Reading the interface of a minibinder and a TIGR04255 family protein

The starting design is a 93-residue helical minibinder that ends in a single strand. It sits against a TIGR04255 family protein from Methanolobus, shown here as what may be one domain.

Target sequence: MDNKERIDTIEFFIDSSKYHYNNLKQKLSDSNKPVVDEKGLRNVTGKGRVEVRIPVEFSYQKGFATELYEFYSFISSVMASINGMVDLKCRIVDGYTSERSFSFGEYMSKKGRKKLPDFKDSKIHELIFQNSEWIDEIRVMRNIIQHKPIQTFFQANLVFKAQIEGQEQFNDESHVKMFVPLMHEEPKEVTQFCDEVLINLETLWELIKQEI

Starting design: GLTREQIKEIARIALRQAVKLSDEEEESFVNSIADMVLNGMSIFEIARAIAADKKLKKYFPAVLAAAGAAHFLYENPDRYPFEEVTVTVYYEE

Modelled complex:
Amino acid sequence: MDNKERIDTIEFFIDSSKYHYNNLKQKLSDSNKPVVDEKGLRNVTGKGRVEVRIPVEFSYQKGFATELYEFYSFISSVMASINGMVDLKCRIVDGYTSERSFSFGEYMSKKGRKKLPDFKDSKIHELIFQNSEWIDEIRVMRNIIQHKPIQTFFQANLVFKAQIEGQEQFNDESHVKMFVPLMHEEPKEVTQFCDEVLINLETLWELIKQEI
Amino acid sequence: GLTREQIKEIARIALRQAVKLSDEEEESFVNSIADMVLNGMSIFEIARAIAADKKLKKYFPAVLAAAGAAHFLYENPDRYPFEEVTVTVYYEE
Repeated sequence: MDNKERIDTIEFFIDSSKYHYNNLKQKLSDSNKPVVDEKGLRNVTGKGRVEVRIPVEFSYQKGFATELYEFYSFISSVMASINGMVDLKCRIVDGYTSERSFSFGEYMSKKGRKKLPDFKDSKIHELIFQNSEWIDEIRVMRNIIQHKPIQTFFQANLVFKAQIEGQEQFNDESHVKMFVPLMHEEPKEVTQFCDEVLINLETLWELIKQEI
Repeated sequence: GLTREQIKEIARIALRQAVKLSDEEEESFVNSIADMVLNGMSIFEIARAIAADKKLKKYFPAVLAAAGAAHFLYENPDRYPFEEVTVTVYYEE
């Protein structure tokens, strides 16, 4: 595999991660589409309101459907692109020639870096380390999902708008959020998490490309 | 799926937050909600049924909130476990 093929493969996995994230967003959006009275949309401003919160204690079904499958594919694709970036750097800058790809996990250890015959400080080395915390979160997630589902949970915000007098009108504007656990902080809403990851991933890749 | 008893319990939790009912009213309302959900009524059909029932209409936003929560959880078993369901009803007389 030459370096052009390695670059194309990195970009393939970045594109794959975006594809799966878009699918995840679409599935959440499909769950959140407004359902309006068949007589048409109507603006009910509704000054009176009631709000209730139901803590959900009933669970005997899977808490995940195809949204979780898309999230797992997103994580796997992100990590594959990162490992490709590390391997490319090790080959271009550090003299690595083995048939086996060099991984991010190996790169973060001194023992792993000693396998690199021409290892030296470089701009790409600095970029990898500057990004190592969020990348390590992805790596740990990827390793876990190879063995078992990550515990996720959902919050639903149901919004009904109604007019009782005159021509009755009822709208359903419900919204569902999916949350994922994190290693060092409170669970994060999945679209916020993926947005942040993709910004970091694309920024890192653009900066690495400038150095090669 | 959810049992009738689970649907009634969801509705009861919601009603108790939104309105003060007698024990007899509460039991009657949660049974009506469970009937509507288990009969496969849409949220629109449920809202209209509440508006058409003299006793339920008196407490329309509270009953709709309870029915909406129960209906949503009954119709979305693949999204379980939910940590929380929040229901907001905006209404005009």

The binder's strand, residues 84 to 92, lies between two target strands, making backbone hydrogen bonds with Gly48 to Ile54 on one side and Ala156 to Ala162 on the other. Its helices cover hydrophobic target residues, including Val52, Leu158, Phe160 and Phe170.

All structures and outcomes here are computed rather than measured, with each change judged from its predicted interface. Mutations are always in the binder, and each variant is compared with the baseline, the best design so far.

1. F82N+E84L alters the entrance to the strand. Phe82 packs against target Val56 and Phe154 to Ala156, while Glu84 lies against target Arg53 and pairs with the Ala156 backbone. The variant scores far below the baseline and yields no reliable complex. Replacing the ring with a small polar group plausibly empties a hydrophobic site, though Leu84 may contribute.

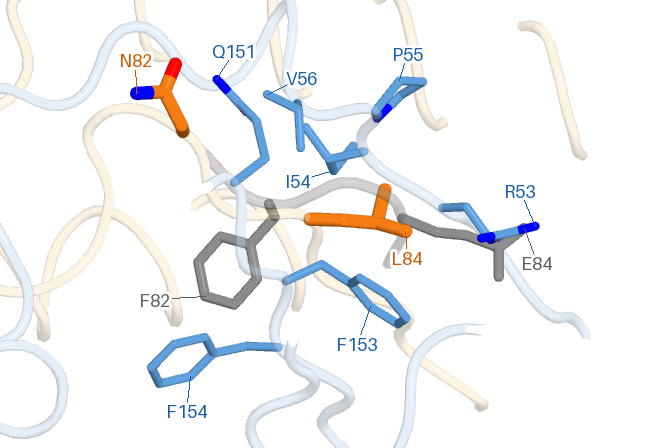
F82N and E84L near target Arg53, Val56 and Phe154, with old side chains gray, new ones orange and target residues blue. In every panel, a dashed line is a polar contact in that particular model; the text counts only contacts that most of the models share.

2. In L64Q+A69G+Y80H, helical Leu64 rests on target Phe160, Ala69 grazes target Ile54 and Leu158, and loop residue Tyr80 brushes target Gln61. Binding is predicted to weaken sharply, and the binder's placement becomes uncertain. Glutamine brings polarity to a hydrophobic patch, and glycine may loosen the helix.

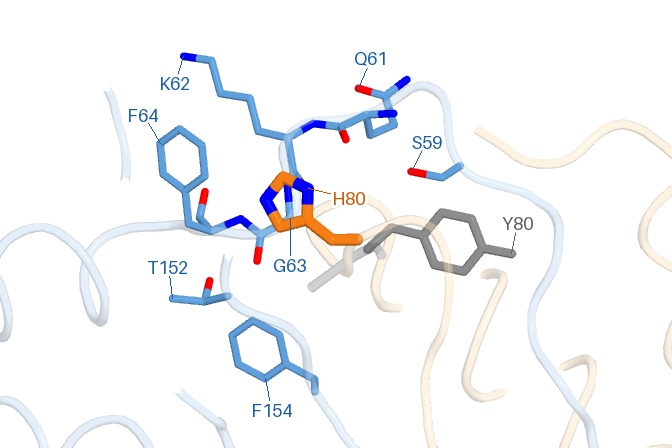
Y80H overlaid on the earlier pose, near target Gln61 and Phe154.

3. G68Y+P81A+V87L changes helical Gly68, just touching target Leu158 and Phe160; loop residue Pro81, just touching target Phe154 and its neighbors; and strand residue Val87, packed against target Val52, Leu158 and Phe160. It ranks far worse, without a dependable pose. Two larger side chains aimed at one patch probably overcrowd it.

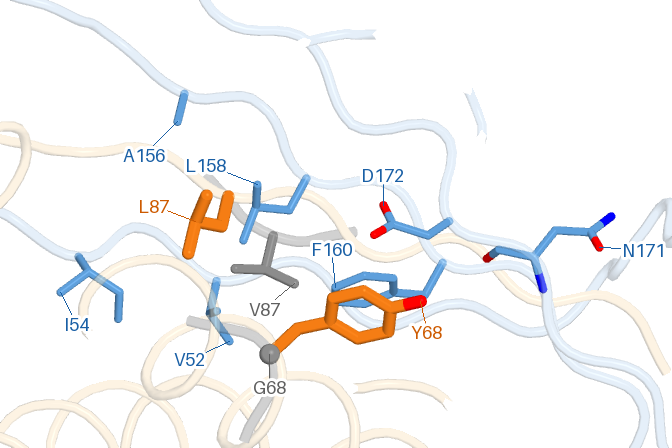
V87L and G68Y overlaid on the earlier pose, near target Val52, Leu158 and Phe160.

4. V85M+Y91S acts on both ends of the strand. Val85 pairs with target Ile54 and packs against Ala156 and Leu158, while Tyr91 pairs with and covers target Gly48. The variant underperforms heavily in silico, leaving no trustworthy structure. Methionine may fit the valine's space poorly, and serine gives up aromatic surface.

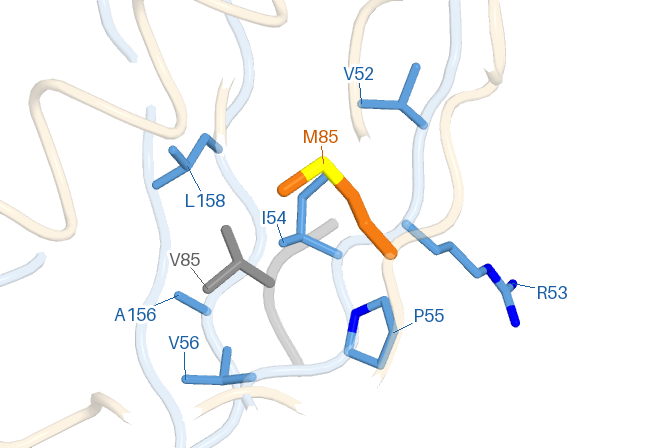
V85M overlaid on the earlier pose, near target Ile54, Ala156 and Leu158.

5. F44R+F82W replaces two rings. Helical Phe44 contacts target Val35 to Asp37 and Phe170, and Phe82 lies against target Val56 and Phe154 to Ala156. The result scores far above the baseline and replaces it. Arg44 forms a salt bridge with target Glu38, and both packs against Phe170 and hydrogen-bonds to its backbone. Trp82 keeps the old contacts and also reaches target Val176, suggesting that it fills the site better. Either mutation could supply the gain.

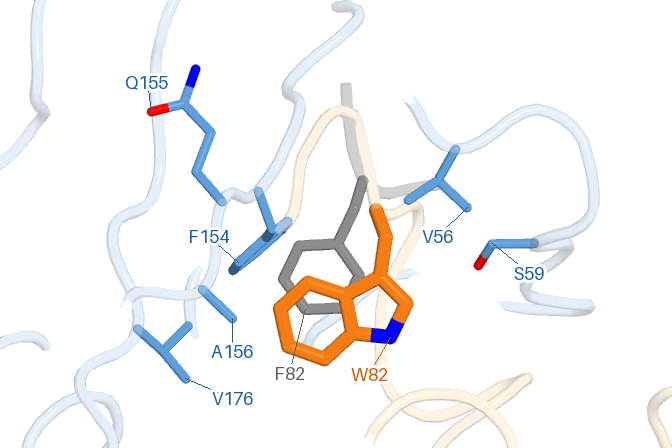
F82W among target Val56, Phe154, Ala156 and Val176.

6. Y80F+E84D+E92L is built on this baseline, where Tyr80 hydrogen-bonds to target Ser31 and Glu67 and packs against Ala65, Phe154 and Val176. Glu84 still meets target Arg53, and Glu92 touches target Val44 and Thr45 while pairing with Ala162 and Ile164. A much weaker binder is expected, and no convincing pose emerges. Losing the tyrosine hydroxyl is one plausible cause; aspartate is also a poor strand former.

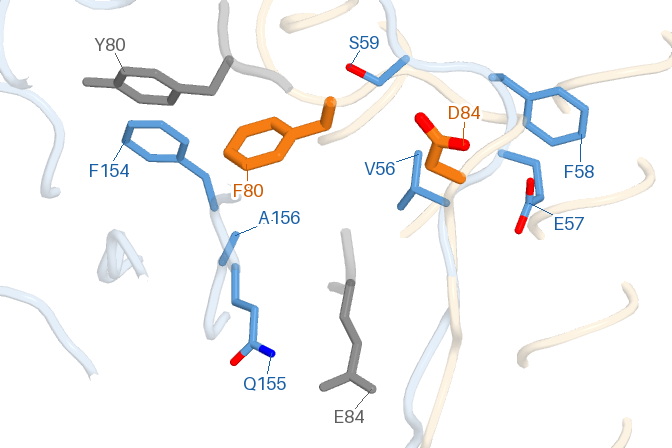
Y80F and E84D overlaid on the earlier pose, near target Val56, Phe154 and Gln155.

7. P81L+E84S changes Pro81, now packed against and backbone-bonded to target Phe154, and Glu84 beside target Arg53. The ranking hardly moves, so the baseline stays. Both new residues keep their backbone bonds, and Ser84 still touches Arg53. Neither the proline ring nor the negative charge appears essential.

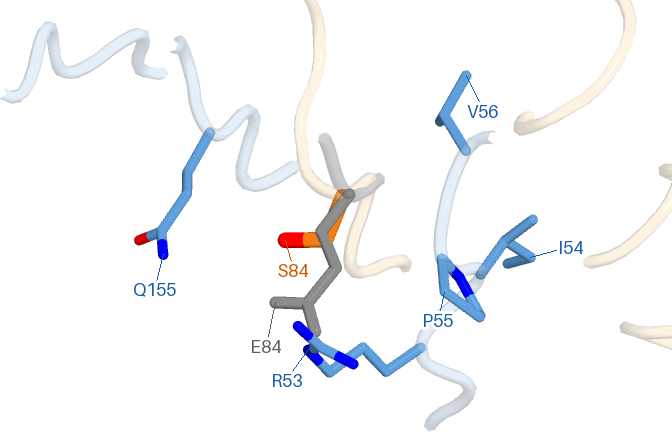
E84S beside target Arg53 and Gln155.

8. In I13V+E83I+Y90K, helical Ile13 skims target Ile54 and Pro55. Glu83 bonds to the target backbone at Val56 and Phe154, packs against Phe153 and hydrogen-bonds to Gln155. Strand residue Tyr90 spreads over target Arg49, Val159 and Lys161. This combination ranks worse. Ile83 retains only the Val56 hydrogen bond, and Lys90 packs only against Lys161, a like charge. The binder's Tyr80 also loses target Glu67, so several losses may add up.

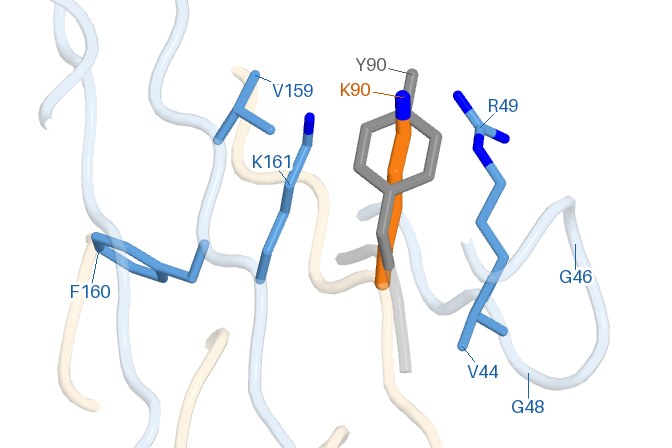
Y90K near target Arg49, Val159 and Lys161.

9. L64F+Y91N+E93R involves Leu64, against target Phe160 and Phe170; Tyr91, against target Gly48 and Ile164; and terminal Glu93, close to the like charge of target Glu165. Predicted binding falls steeply, with no settled pose. Arginine should ease the repulsion, so crowding by Phe64 or loss of the Tyr91 ring seems the likelier cause.

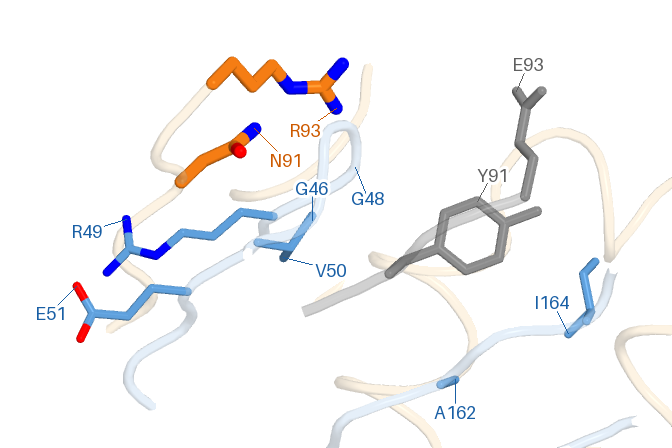
Y91N and E93R overlaid on the earlier pose, near target Gly48 and Ile164.

10. Y80K+T88F replaces Tyr80, bonded to target Ser31 and Glu67, and strand residue Thr88, which touches target Arg49 and pairs with Leu158 and Phe160. The variant scores far below the baseline and cannot be placed reliably. Lysine could in principle pair with Glu67, but lacks the ring's packing surface. The bulk of Phe88 may also disturb the strand.

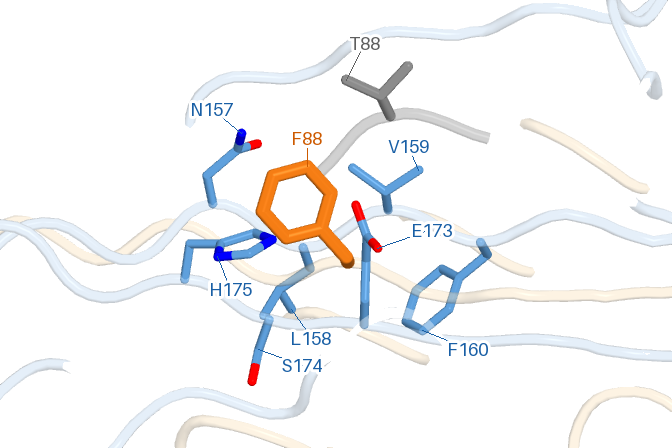
T88F overlaid on the earlier pose, near target Asn157, Val159 and Phe160.

11. E9R+K54E reverses the charges of two helical residues, neither in lasting contact with the target in this baseline. It performs about equally in silico and is not kept. Arg9 gains a salt bridge with target Glu57, while Glu54 stays out of contact. A peripheral ion pair may be worth little when it competes with water.

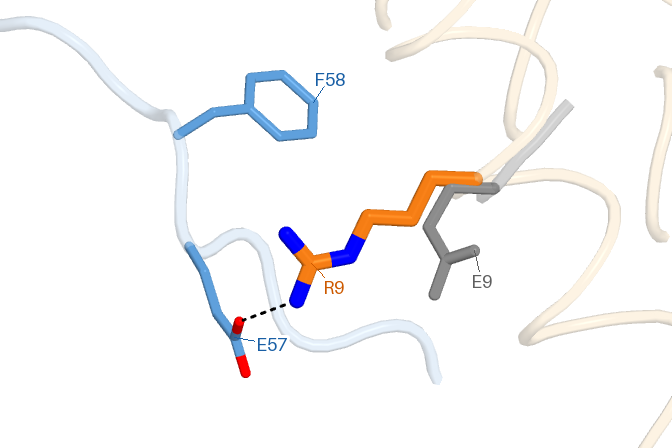
E9R beside target Glu57 and Phe58.

12. I13G+A62S+V87M changes two light helical contacts, Ile13 near target Ile54 and Ala62 near target Val50, along with Val87, set against target Val52, Leu158 and Phe160. It ranks far worse and gives no credible complex. Like leucine earlier, methionine may be too large at position 87, although Gly13 could also destabilize its helix.

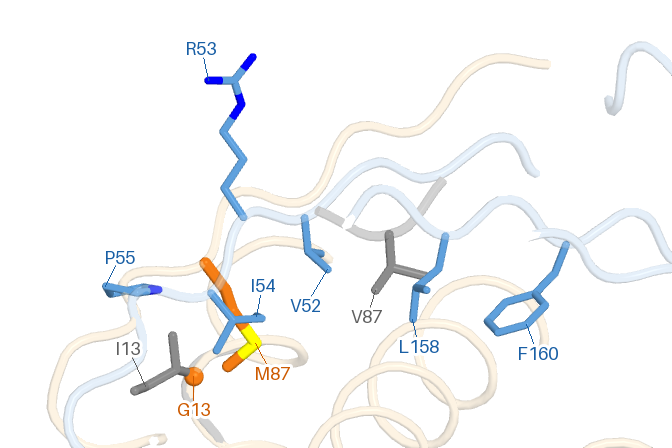
V87M and I13G overlaid on the earlier pose, near target Val52, Ile54 and Leu158.

13. In L2A+A62N+Y90L, Leu2 near the binder's N-terminus contacts target Phe58, Ala62 grazes target Val50, and Tyr90 covers target Arg49, Val159 and Lys161. The variant is expected to be a weaker binder. Ala2 shifts to target Tyr60, Asn62 remains marginal, and Leu90 keeps the tyrosine's partners while adding target Gly46. These contacts do not readily explain the decline.

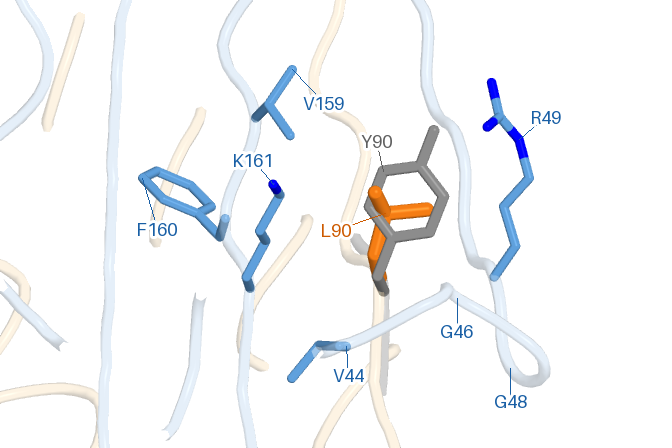
Y90L near target Gly46, Arg49, Val159 and Lys161.

14. F60Y+P77I+E93Q changes helical Phe60, against target Ala162 and Ile164; loop residue Pro77, which brushes target Tyr60; and Glu93, near target Glu165. It outperforms the baseline in silico and is carried forward. The binder's Tyr60 keeps the same partners, and Ile77 packs against the target's Tyr60. Gln93 contacts target Ile164 and Glu165 and adds a backbone bond to the latter. Less repulsion and extra packing are both plausible reasons, but neither is isolated.

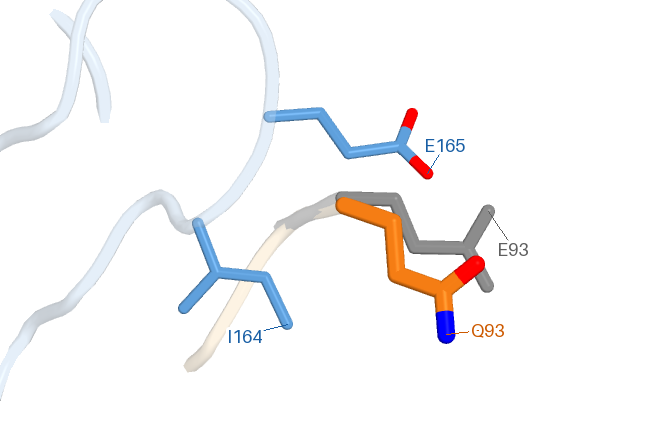
E93Q beside target Ile164 and Glu165.

15. R79Q+Y80F+V85H alters loop residue Arg79, hydrogen-bonded to target Ser31; Tyr80, bonded to target Ser31 and Glu67; and Val85, against target Ala156 and Leu158. Binding is predicted to weaken greatly, and the pose is unresolved. The Tyr80 hydroxyl is again missing, and a bulky polar histidine probably suits the valine's site poorly.

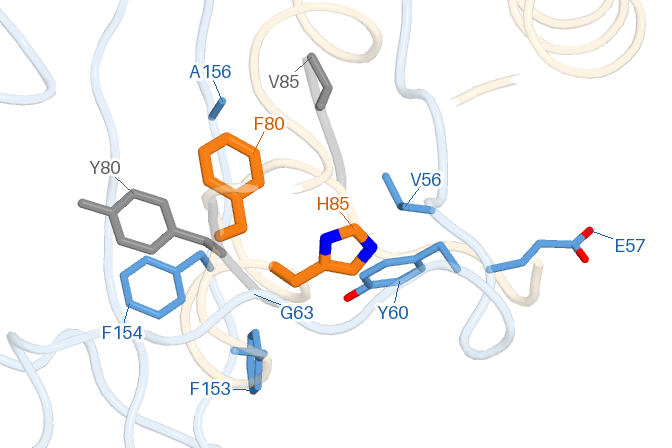
Y80F and V85H overlaid on the earlier pose, near target Val56, Phe154 and Ala156.

16. E83R+E92K reverses a charge at each end of the strand. Glu83 bonds to target Val56, Phe154 and Gln155, and Glu92 pairs with target Ala162 and Ile164. The variant scores level with the baseline, which stands. The Gln155 bond goes, but all the backbone bonds survive, and the binder's Lys57 gains a salt bridge with target Glu165. Backbone pairing appears to matter more here than charge.

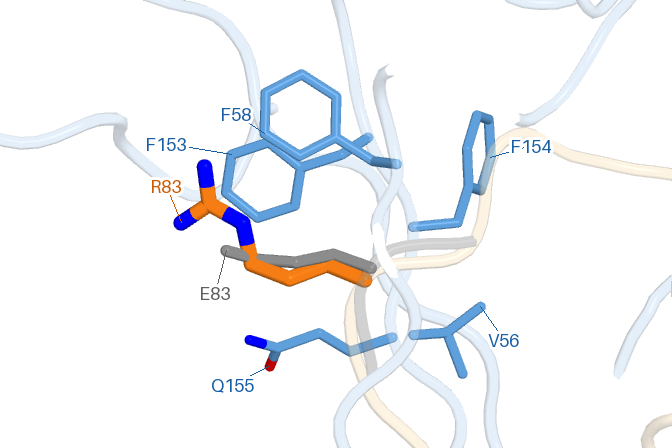
E83R near target Val56, Phe153 and Gln155.

17. R79S+V85A shortens Arg79, bonded to target Ser31, and Val85, packed against target Ala156 and Leu158. It ranks far worse. Ser79 loses its hydrogen bond and only skims target Ala65. Ala85 still pairs with target Ile54 but loses its packing. With the methionine and histidine variants, this suggests that position 85 needs a close fit, though each had accompanying mutations.

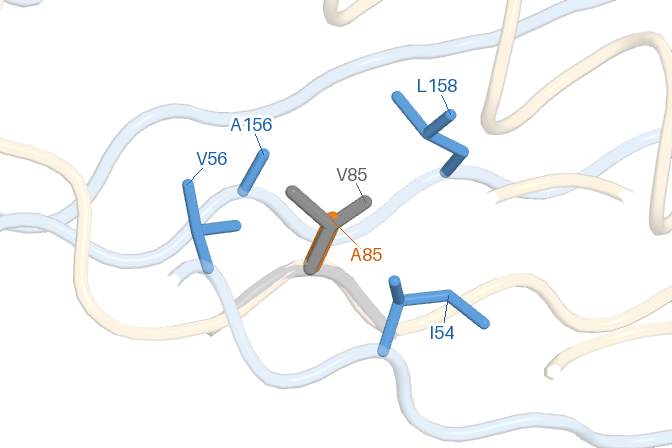
V85A near target Ile54, Ala156 and Leu158.

18. R44E+L73M changes Arg44, which packs against and bonds to target Phe170, and helical Leu73, against target Val56. Predicted binding is essentially unchanged, and the baseline is retained. Glu44 still touches Phe170 and forms a salt bridge with target Lys33, though it lies near the like charge of Asp172. Met73 keeps the Val56 contact. Tolerance of either charge at position 44 hints that Trp82 drove the earlier gain.

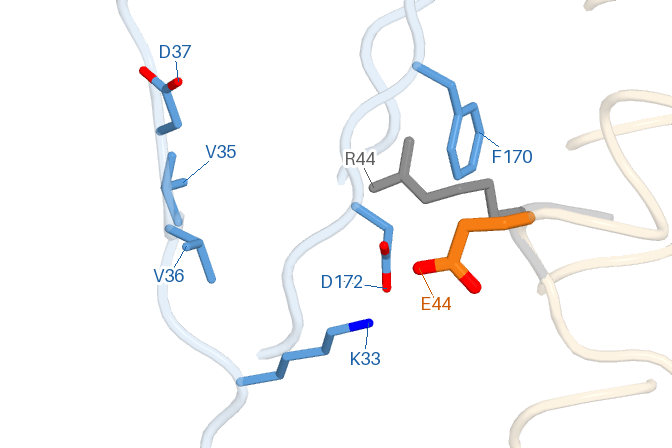
R44E near target Lys33, Phe170 and Asp172.

The best design overall is variant 14, carrying F44R+F60Y+P77I+F82W+E93Q. It ranks far better than the start, and its interface is predicted with confidence.

Final design: GLTREQIKEIARIALRQAVKLSDEEEESFVNSIADMVLNGMSIREIARAIAADKKLKKYYPAVLAAAGAAHFLYENIDRYPWEEVTVTVYYEQ

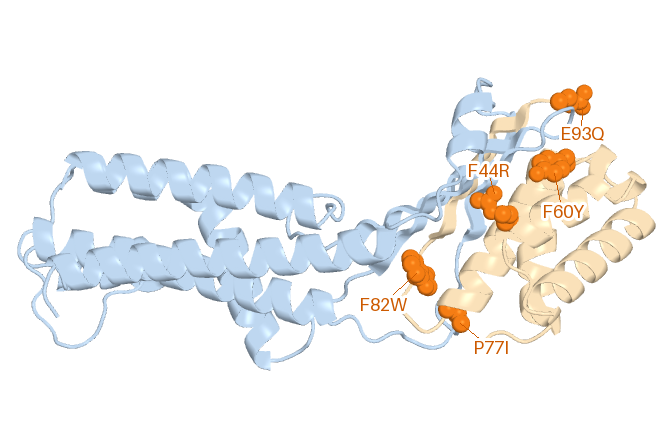
The final complex, with the target pale blue, the binder pale orange and side chains that differ from the start as orange spheres.

The predictions favor a binder that pairs a strand with both target strands and fits closely over Val52, Ala156, Leu158 and Phe160. On the binder, that means valines at 85 and 87, supported by Leu64 and a small residue at 68. In the preceding loop, they favor tryptophan at 82, reaching target Val176, and tyrosine at 80, bonding to target Ser31 and Glu67. Arg79 and the tyrosines at 90 and 91 also appear worth keeping. The best design adds Tyr60, a hydrophobic residue at 77 and a neutral one at 93, beside target Glu165.

Charge seems negotiable at binder positions 9, 44, 54, 83 and 92, and extra salt bridges bring no reliable gain. The predictions argue against resizing the central valines, stripping aromatic rings from the loop or strand, and placing polar groups on the hydrophobic patch. Because every variant combines mutations, these preferences for individual positions remain inferences.